Student: The target is a GXWXG domain-containing protein: MTEATEQQHPLPSTSSRGPHKAFLSLTERDGTVPEPEIAAVFSELAPITDPSFMFGEWTGGSFENDHPSHAQLKSLNWAGKTFRSEDDVDPMVVYDAEGKRTWLEMMGNARLREVKLFGKSSISMVYDKHPIIDQFRYVTDDLVAGAMDMKPSMNGRVYYFYLKRNSPKKL

The starting binder is: MTEAQLEQRQNEALFAYRIFLSWLQSLADVAASGSPEAPRKVREMSRTIRRFGKALLPQLRDVARAEREVARQRAAQ

In silico complex, binder last:
Amino acid sequence: MTEATEQQHPLPSTSSRGPHKAFLSLTERDGTVPEPEIAAVFSELAPITDPSFMFGEWTGGSFENDHPSHAQLKSLNWAGKTFRSEDDVDPMVVYDAEGKRTWLEMMGNARLREVKLFGKSSISMVYDKHPIIDQFRYVTDDLVAGAMDMKPSMNGRVYYFYLKRNSPKKL
Amino acid sequence: MTEAQLEQRQNEALFAYRIFLSWLQSLADVAASGSPEAPRKVREMSRTIRRFGKALLPQLRDVARAEREVARQRAAQ
Repeated sequence: MTEATEQQHPLPSTSSRGPHKAFLSLTERDGTVPEPEIAAVFSELAPITDPSFMFGEWTGGSFENDHPSHAQLKSLNWAGKTFRSEDDVDPMVVYDAEGKRTWLEMMGNARLREVKLFGKSSISMVYDKHPIIDQFRYVTDDLVAGAMDMKPSMNGRVYYFYLKRNSPKKL
Repeated sequence: MTEAQLEQRQNEALFAYRIFLSWLQSLADVAASGSPEAPRKVREMSRTIRRFGKALLPQLRDVARAEREVARQRAAQ
């Protein structure tokens, strides 16, 4: 077995400064972020090809728009997601009454697979119990963009979100 | 609003409703499991299902409003 000595980021041509800076700007915007604007930026983001990039705890964020998933996630006190391995993912983690991250067991478990969605293949999360696939795209080493594919079809409407890596090294 | 946009809203509500029904089934399964943790889990699940259902209600009302709007637009043609 040869020891790997270097980690690689997504391809430089697709991780150019334009689309990841544009996505970051959208996550920081005060006020409404229309879905078509997010979709345009998401379409240019680089894929994630190594599932181990996703491992760890991530805090979820969403955009101010009229997508009903935003209100639904707020009602559940959504915290984010936890990825322990390719086959062991808690796709819905919520804050309990004491503010502690807790797996929402009713949403079940999930797995990571490379799936072609939204025009590109990228590491995606496939729910075990529900007809939902969330595709992830690279923004920074600690930020990914997400797009939800679901049944029944939303006729092109997509729930976009983002995940920020929780960092145990920070303080 | 177009008829395609209305169908989109209806499908969003159906999606949420299917999750709600799945959670009711999960509650029943836990209640029947005989697990020592079942009573605690049932209480926690019930609270969560109720919160989700309360958030679902305004979504259903928005769909009904959109249905009336499309009907008015068609009548005005």

Tutor: All structures and effects on binding here are computed predictions, not measurements.

Student: Is S26D+A55V in the binder predicted to be a favourable change?

Tutor: Yes, it is predicted to be favourable, and this mutant becomes the working design. On the binder's first helix, S26 only grazes the target, whereas D26 forms a salt bridge with target K129. On the second helix, the small A55 hardly reaches target S75, while valine's two extra methyl groups let it rest against target A71, Q72 and S75. Either mutation could supply the gain.

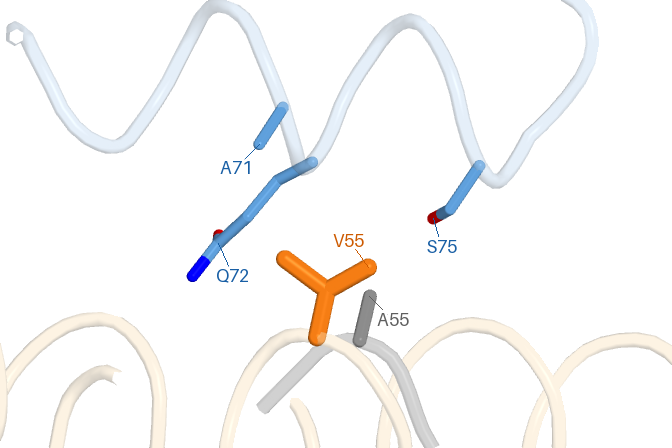
A55V beside target A71, Q72 and S75, with the old side chain gray, the new one orange and target residues blue. These views use one predicted model apiece and draw its polar contacts as dashes; only those that persist from model to model count as bonds in the text.

Student: Does I19F+D26Y reduce the predicted affinity?

Tutor: No, predicted affinity stays about level, so the working design stands. The larger F19 fills out a faint contact with target M107 and H130 and also reaches I132. Y26 trades the salt bridge to target K129 for a hydrogen bond to target E105 and packing against E105 and M106, while binder W23 loses target L104. The gains and losses may cancel.

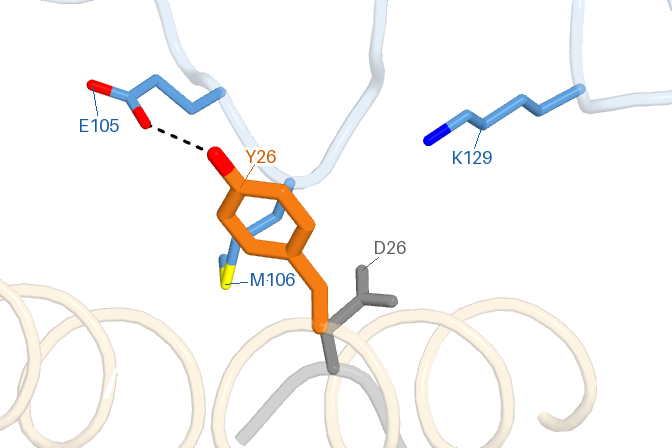
D26Y with target E105, M106 and K129.

Student: Would F15Y+I49S+F52A be expected to bind any differently from the working design?

Tutor: Yes, far more weakly, by prediction. Y15 keeps phenylalanine's contacts with target I132 and M150, but S49 scarcely reaches target M106, which isoleucine lies against. A52 gives up the ring's packing against target Q72 and L76, offering only a backbone hydrogen bond to Q72. Stripping hydrophobic bulk from the second helix is a likely cause, though Y15 may contribute.

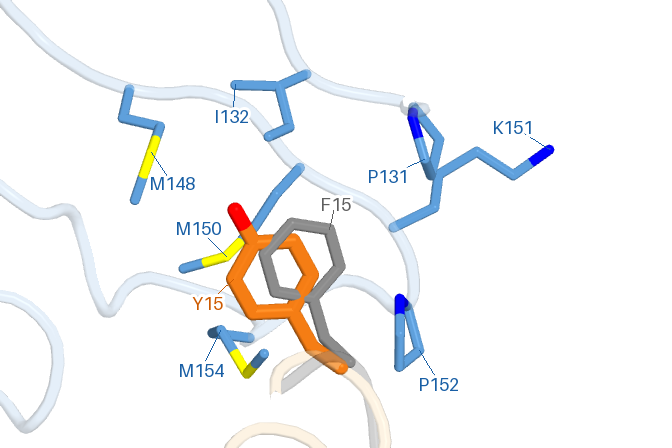
F15Y among target residues including I132, M148 and M150.

Student: Could M45L+R51Y cost the binder some of its modelled grip?

Tutor: Yes, the modelled grip loosens greatly. In the working design, M45 leans on target M106 and R51 donates a hydrogen bond to the backbone of target S75. The mutant cannot be placed reliably on the target, so there are no new contacts to explain the loss.

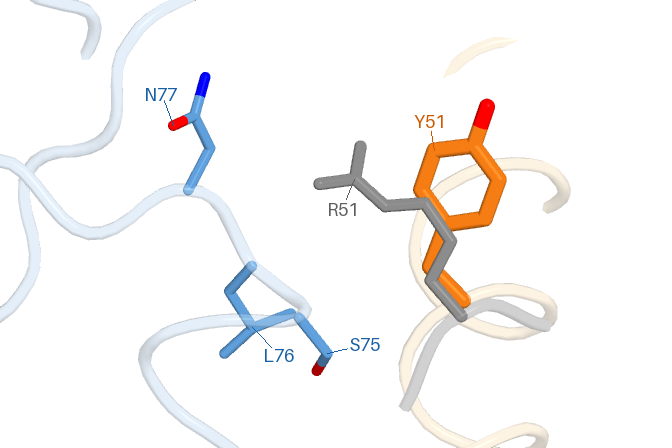
R51Y with target S75, L76 and N77.

Student: Do the predictions count S22T+R51K as favourable?

Tutor: No, they count it as unfavourable. T22 settles against target H130, which serine only brushes, but K51 loses the hydrogen bond to the backbone of target S75. Arginine's longer reach and multiple donors may suit that carbonyl better than lysine's single amine.

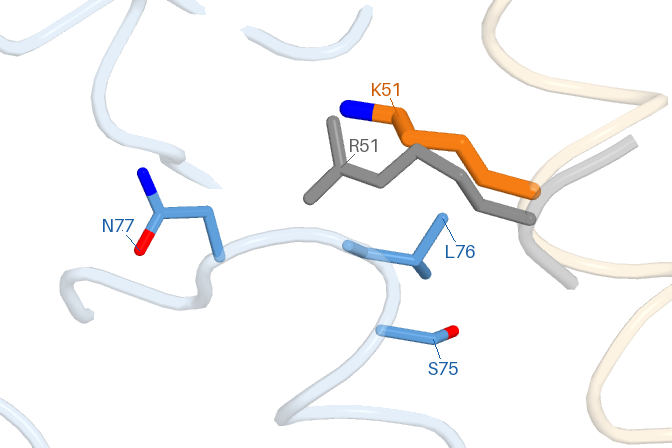
R51K with target S75, L76 and N77.

Student: Does R18V+L56N lower the computed affinity?

Tutor: Yes, computed affinity falls sharply. V18 loses arginine's glancing contact with target P152. N56, replacing a leucine with no lasting target contact, hydrogen-bonds to target Q72, while binder Q59 loses its own bond to that residue. This swap hardly explains so large a drop. Valine and asparagine both favour helices less than the residues they replace, which might matter.

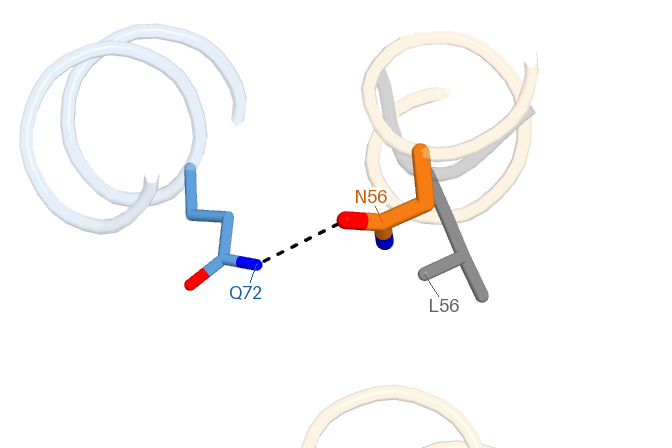
L56N beside target Q72.

Student: Would R9Q+F15H make any difference to predicted binding?

Tutor: No, essentially none is predicted, and neither mutation is kept. Q9 removes a positive charge from near target R157. H15 still lies against target I132 and M150 and adds a hydrogen bond to the backbone of target K151. Both look helpful, but the cost of putting a more polar ring on a hydrophobic patch may offset them.

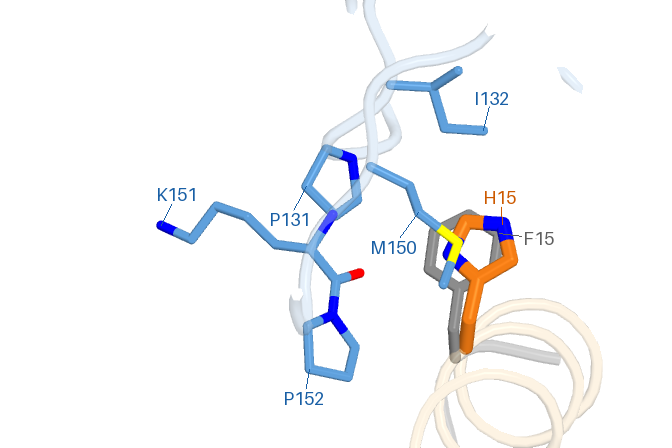
F15H with target P131, I132, M150, K151 and P152.

Student: Could F15Y+D26K+Q59N loosen the predicted grip?

Tutor: Yes, the predicted grip is much looser. K26 lies against target M106 but forfeits the salt bridge to target K129. N59, one methylene shorter than glutamine, loses both the packing with target P68 and the hydrogen bond to target Q72. Y15 again keeps the ring's contacts, though its hydroxyl may be unwelcome in such nonpolar surroundings.

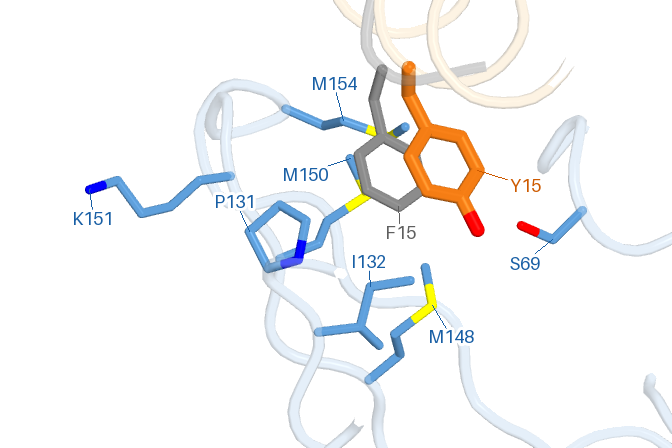
F15Y amid target residues including S69, I132 and M150.

Student: Is F15L+F20Y expected to favour binding?

Tutor: Yes, the prediction is favourable, and this becomes the working design. L15 keeps target I132 and M150 and adds P131, suggesting that a branched aliphatic side chain fits this patch better than a flat ring. Nearby, binder L14 and I19 gain packing against target P152 and H130 respectively, although binder K41 loses its salt bridge to target E105. Neither F20 nor Y20 touches the target consistently, but an indirect contribution remains possible.

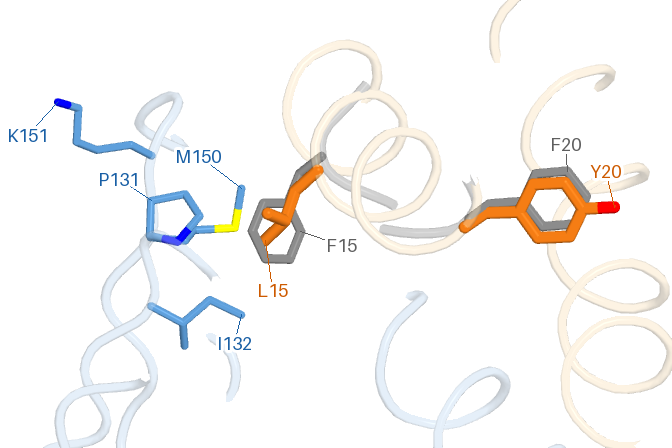
F15L+F20Y with target P131, I132, M150 and K151.

Student: Does R9L+E12Q+D26R reduce the modelled affinity?

Tutor: No, it raises the modelled affinity, and all three mutations enter the working design. Q12 keeps glutamate's packing against target P68 and M154, adds M150, and hydrogen-bonds to target S69 and Q72. A neutral amide can both donate and accept hydrogen bonds and is easier to bury than a carboxylate, which may suit this site. R26 swaps the salt bridge with target K129 for one with target E105. Position 9 stays marginal, brushing target P68 instead of R157. The credit cannot be divided among them.

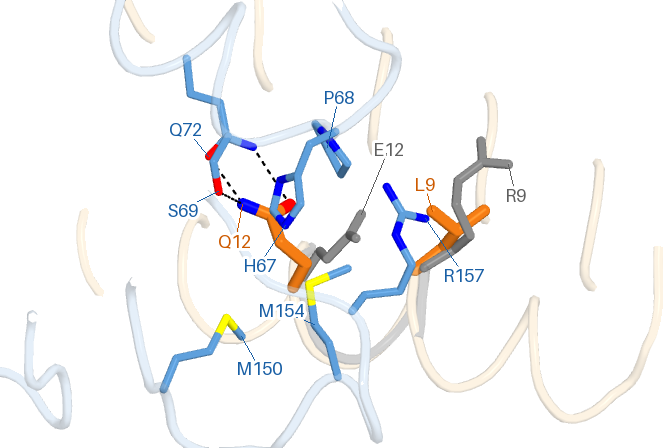
E12Q+R9L with target residues including P68, S69, Q72, M150 and R157.

Student: Would N11G+Q12E+W23F bind any differently in the predictions?

Tutor: Yes, it is predicted to bind more weakly. Glycine has no side chain to replace N11's packing against target P152 or its hydrogen bond to the backbone of target S153. E12 loses target M150 and the bond to target Q72. F23, smaller than tryptophan and lacking its ring NH, loses target L104 and the hydrogen bond to the backbone of target M106. Any of these could matter.

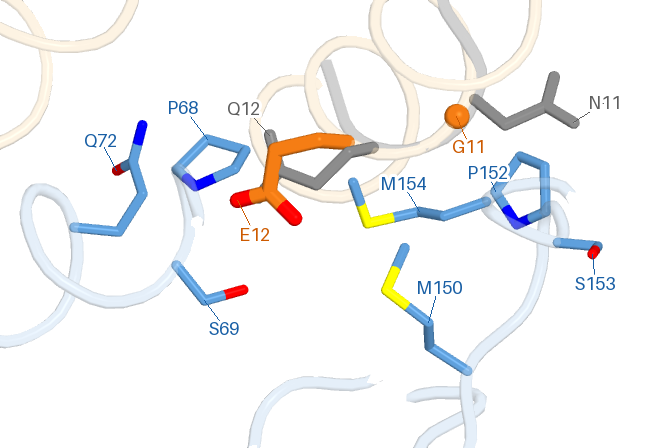
Q12E+N11G with target residues including Q72, M150, P152 and S153.

Student: Could Q8E+Q12E+V55T cost some of the expected grip?

Tutor: Yes, the expected grip slackens a great deal. E8 retains glutamine's packing with target M154 and R157, but E12 loses target M150 and both hydrogen bonds. T55 has valine's shape with a hydroxyl replacing one methyl, and it only skims target A71, Q72 and S75. Extra charge and polarity seem poorly suited to these close contacts.

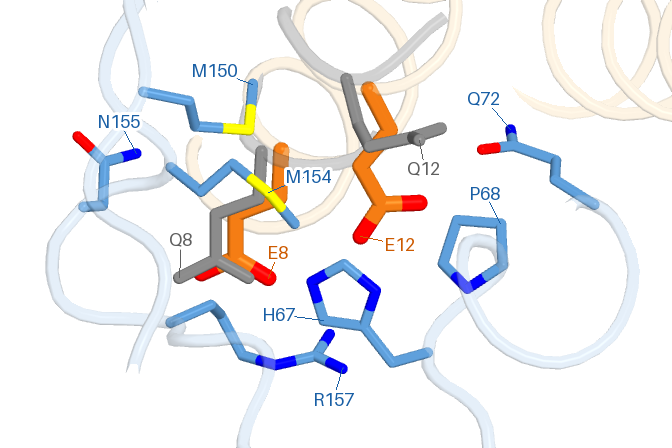
Q12E+Q8E with target residues including P68, Q72, M154 and R157.

Student: Is Q8R+K41E+L56M a favourable change for computed binding?

Tutor: No, it is computed to be strongly unfavourable, and the binder sits in a different orientation. R8 leaves target M154 and R157 to pair with target E105. Position 41, formerly just touching E105, now bonds to the backbone of target N155, and position 56 grazes target M106 instead of Q72. In the old orientation, R8 and E41 would each approach a like charge, which may drive the move.

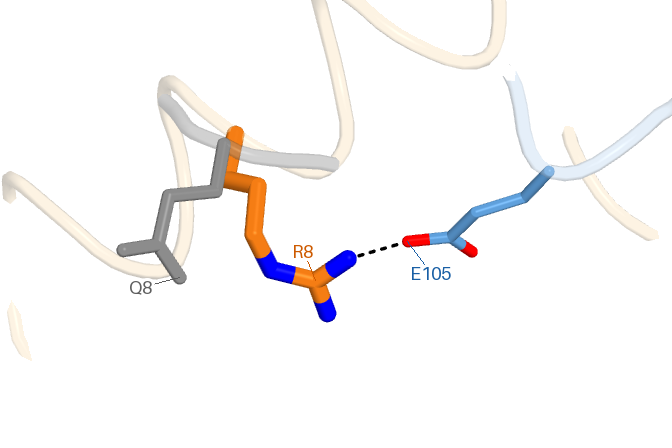
Q8R and target E105, with the old binder laid onto the new pose.

Student: Does F52M+V55I reduce the expected affinity?

Tutor: Yes, expected affinity drops steeply, and the binder again docks differently. M52 holds target L76 but loses Q72, and of valine's three partners I55 retains only target A71. This target helix may need a flat ring beside a compact side chain, although the changed orientation makes individual contacts hard to interpret.

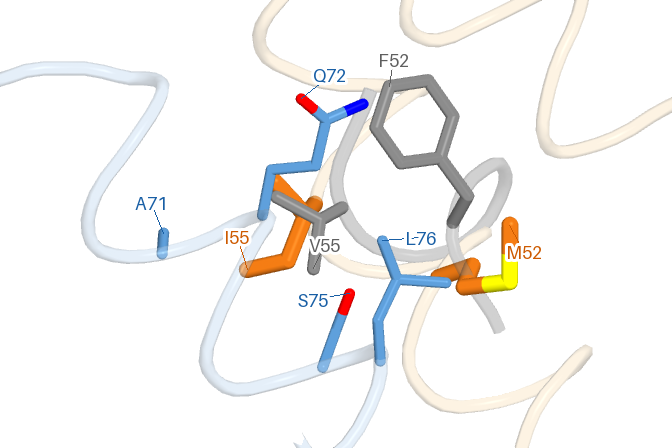
V55I+F52M with target A71, Q72, S75 and L76.

Student: Would A16M+R18Q+R51I change how strongly the binder is predicted to bind?

Tutor: Yes, predicted binding is weaker. M16 presses against target Q72, which alanine hardly reaches, while binder Q12 loses its bond to Q72 and its contact with target M150, perhaps through crowding. Q18 drops a faint contact with target P152. I51 lies against target S75, but its hydrocarbon side chain cannot replace arginine's hydrogen bond to the backbone there.

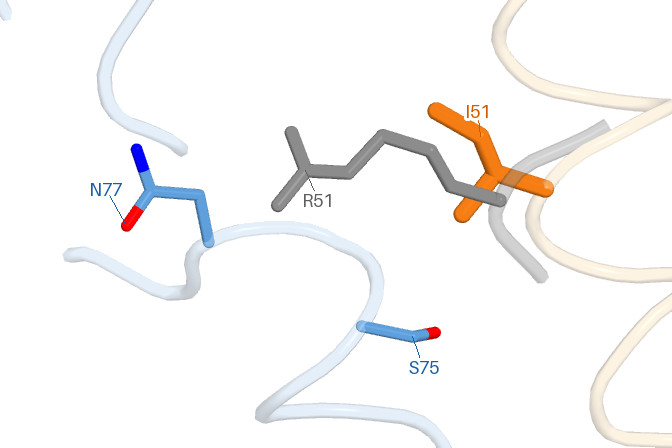
R51I beside target S75 and N77.

Student: Could R26K+F52M+L56M weaken the modelled hold on the target?

Tutor: Yes, the modelled hold is far weaker, and the binder shifts. Despite keeping the positive charge, K26 loses the salt bridge to target E105. M52 contacts target S75 and L76 instead of Q72 and L76, and M56 has no consistent partner. The disturbance reaches binder Q8 and N11, which lose their packing against the target loop spanning P152 to R157.

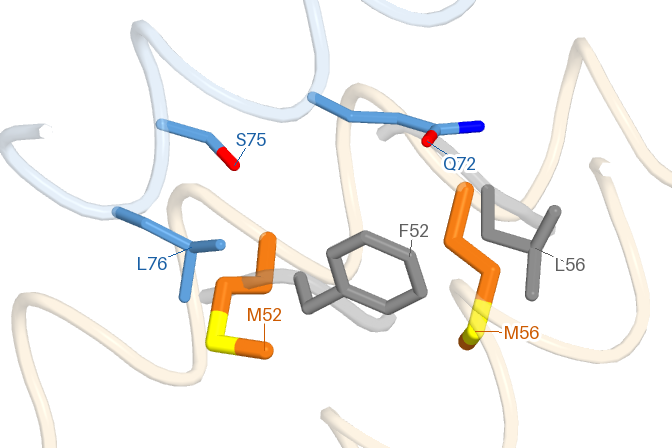
F52M+L56M with target Q72, S75 and L76.

Student: Does Q8M+Q12E+I49L come out as favourable in the predictions?

Tutor: No, it is predicted to be very unfavourable. M8 keeps glutamine's partners, target M154 and R157. E12 loses target M150 and the bond to target S69, and L49 no longer rests on target M106. Leucine and isoleucine are the same size, so the position of the branch may matter here.

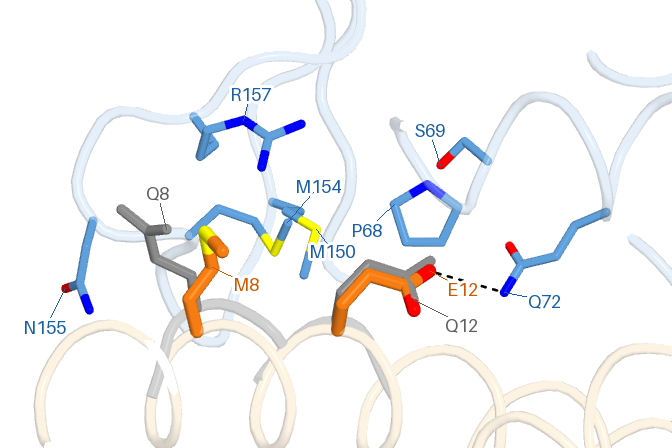
Q12E+Q8M with target residues including S69, M150, M154 and R157.

Student: Does L15Y+S22K+I49L lower the predicted affinity?

Tutor: Yes, predicted affinity is much lower. Y15 keeps target I132 but loses P131 and M150, and neighbouring binder Q12 and L14 also lose contacts, as though the larger ring disturbs the fit. K22, like serine, only skirts the target, and L49 again misses target M106.

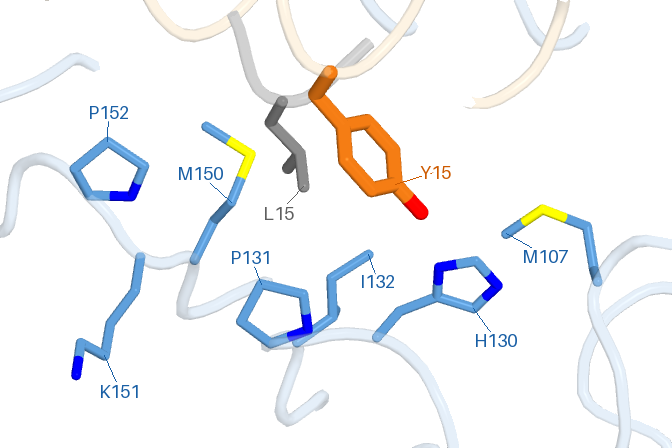
L15Y with target residues including P131, I132 and M150.

Student: Which design comes out best overall?

Tutor: The working design, carrying R9L+E12Q+F15L+F20Y+S26R+A55V relative to the start. It is predicted to bind far better than the starting binder, with a confidently modelled interface.

Its sequence is: MTEAQLEQLQNQALLAYRIYLSWLQRLADVAASGSPEAPRKVREMSRTIRRFGKVLLPQLRDVARAEREVARQRAAQ

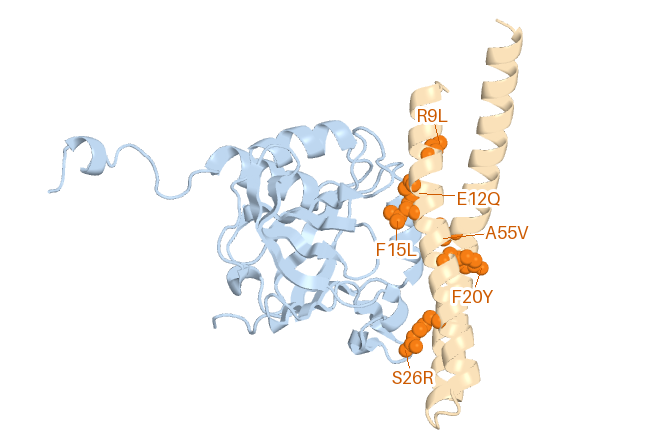
The final complex, with the target pale blue, the binder pale orange and side chains that differ from the start as orange spheres.

Student: What does this target want from a binder?

Tutor: The predictions favour two helices with closely fitted hydrophobic contacts and well-placed hydrogen bonds. Because the mutations come in groups, preferences at single positions are inferences.

On the first helix, they favour neutral Q12 bonding to target S69 and Q72, aliphatic L15 against target P131, I132 and M150, and W23 covering target L76, L104, M106 and M107 while bonding to the backbone of M106. Binder Q8, N11 and L14 line the target loop from P152 to R157, and I19 meets target M107 and H130. Position 26 accommodates aspartate, tyrosine or arginine, each finding a polar partner, with arginine paired to target E105 in the best design.

On the second helix, they favour keeping M45, T48 and I49 around target M106, R51 bonding to the backbone of target S75, and aromatic F52 against target Q72 and L76. Compact, nonpolar V55 fits the same target helix, and Q59 is long enough to reach target P68 and Q72.

The predictions argue against tyrosine at binder position 15, a return to glutamate at 12, and replacing I49, R51 or F52, since every mutant with one of those changes fares worse. Even a similar side chain can lose the contact that the original makes.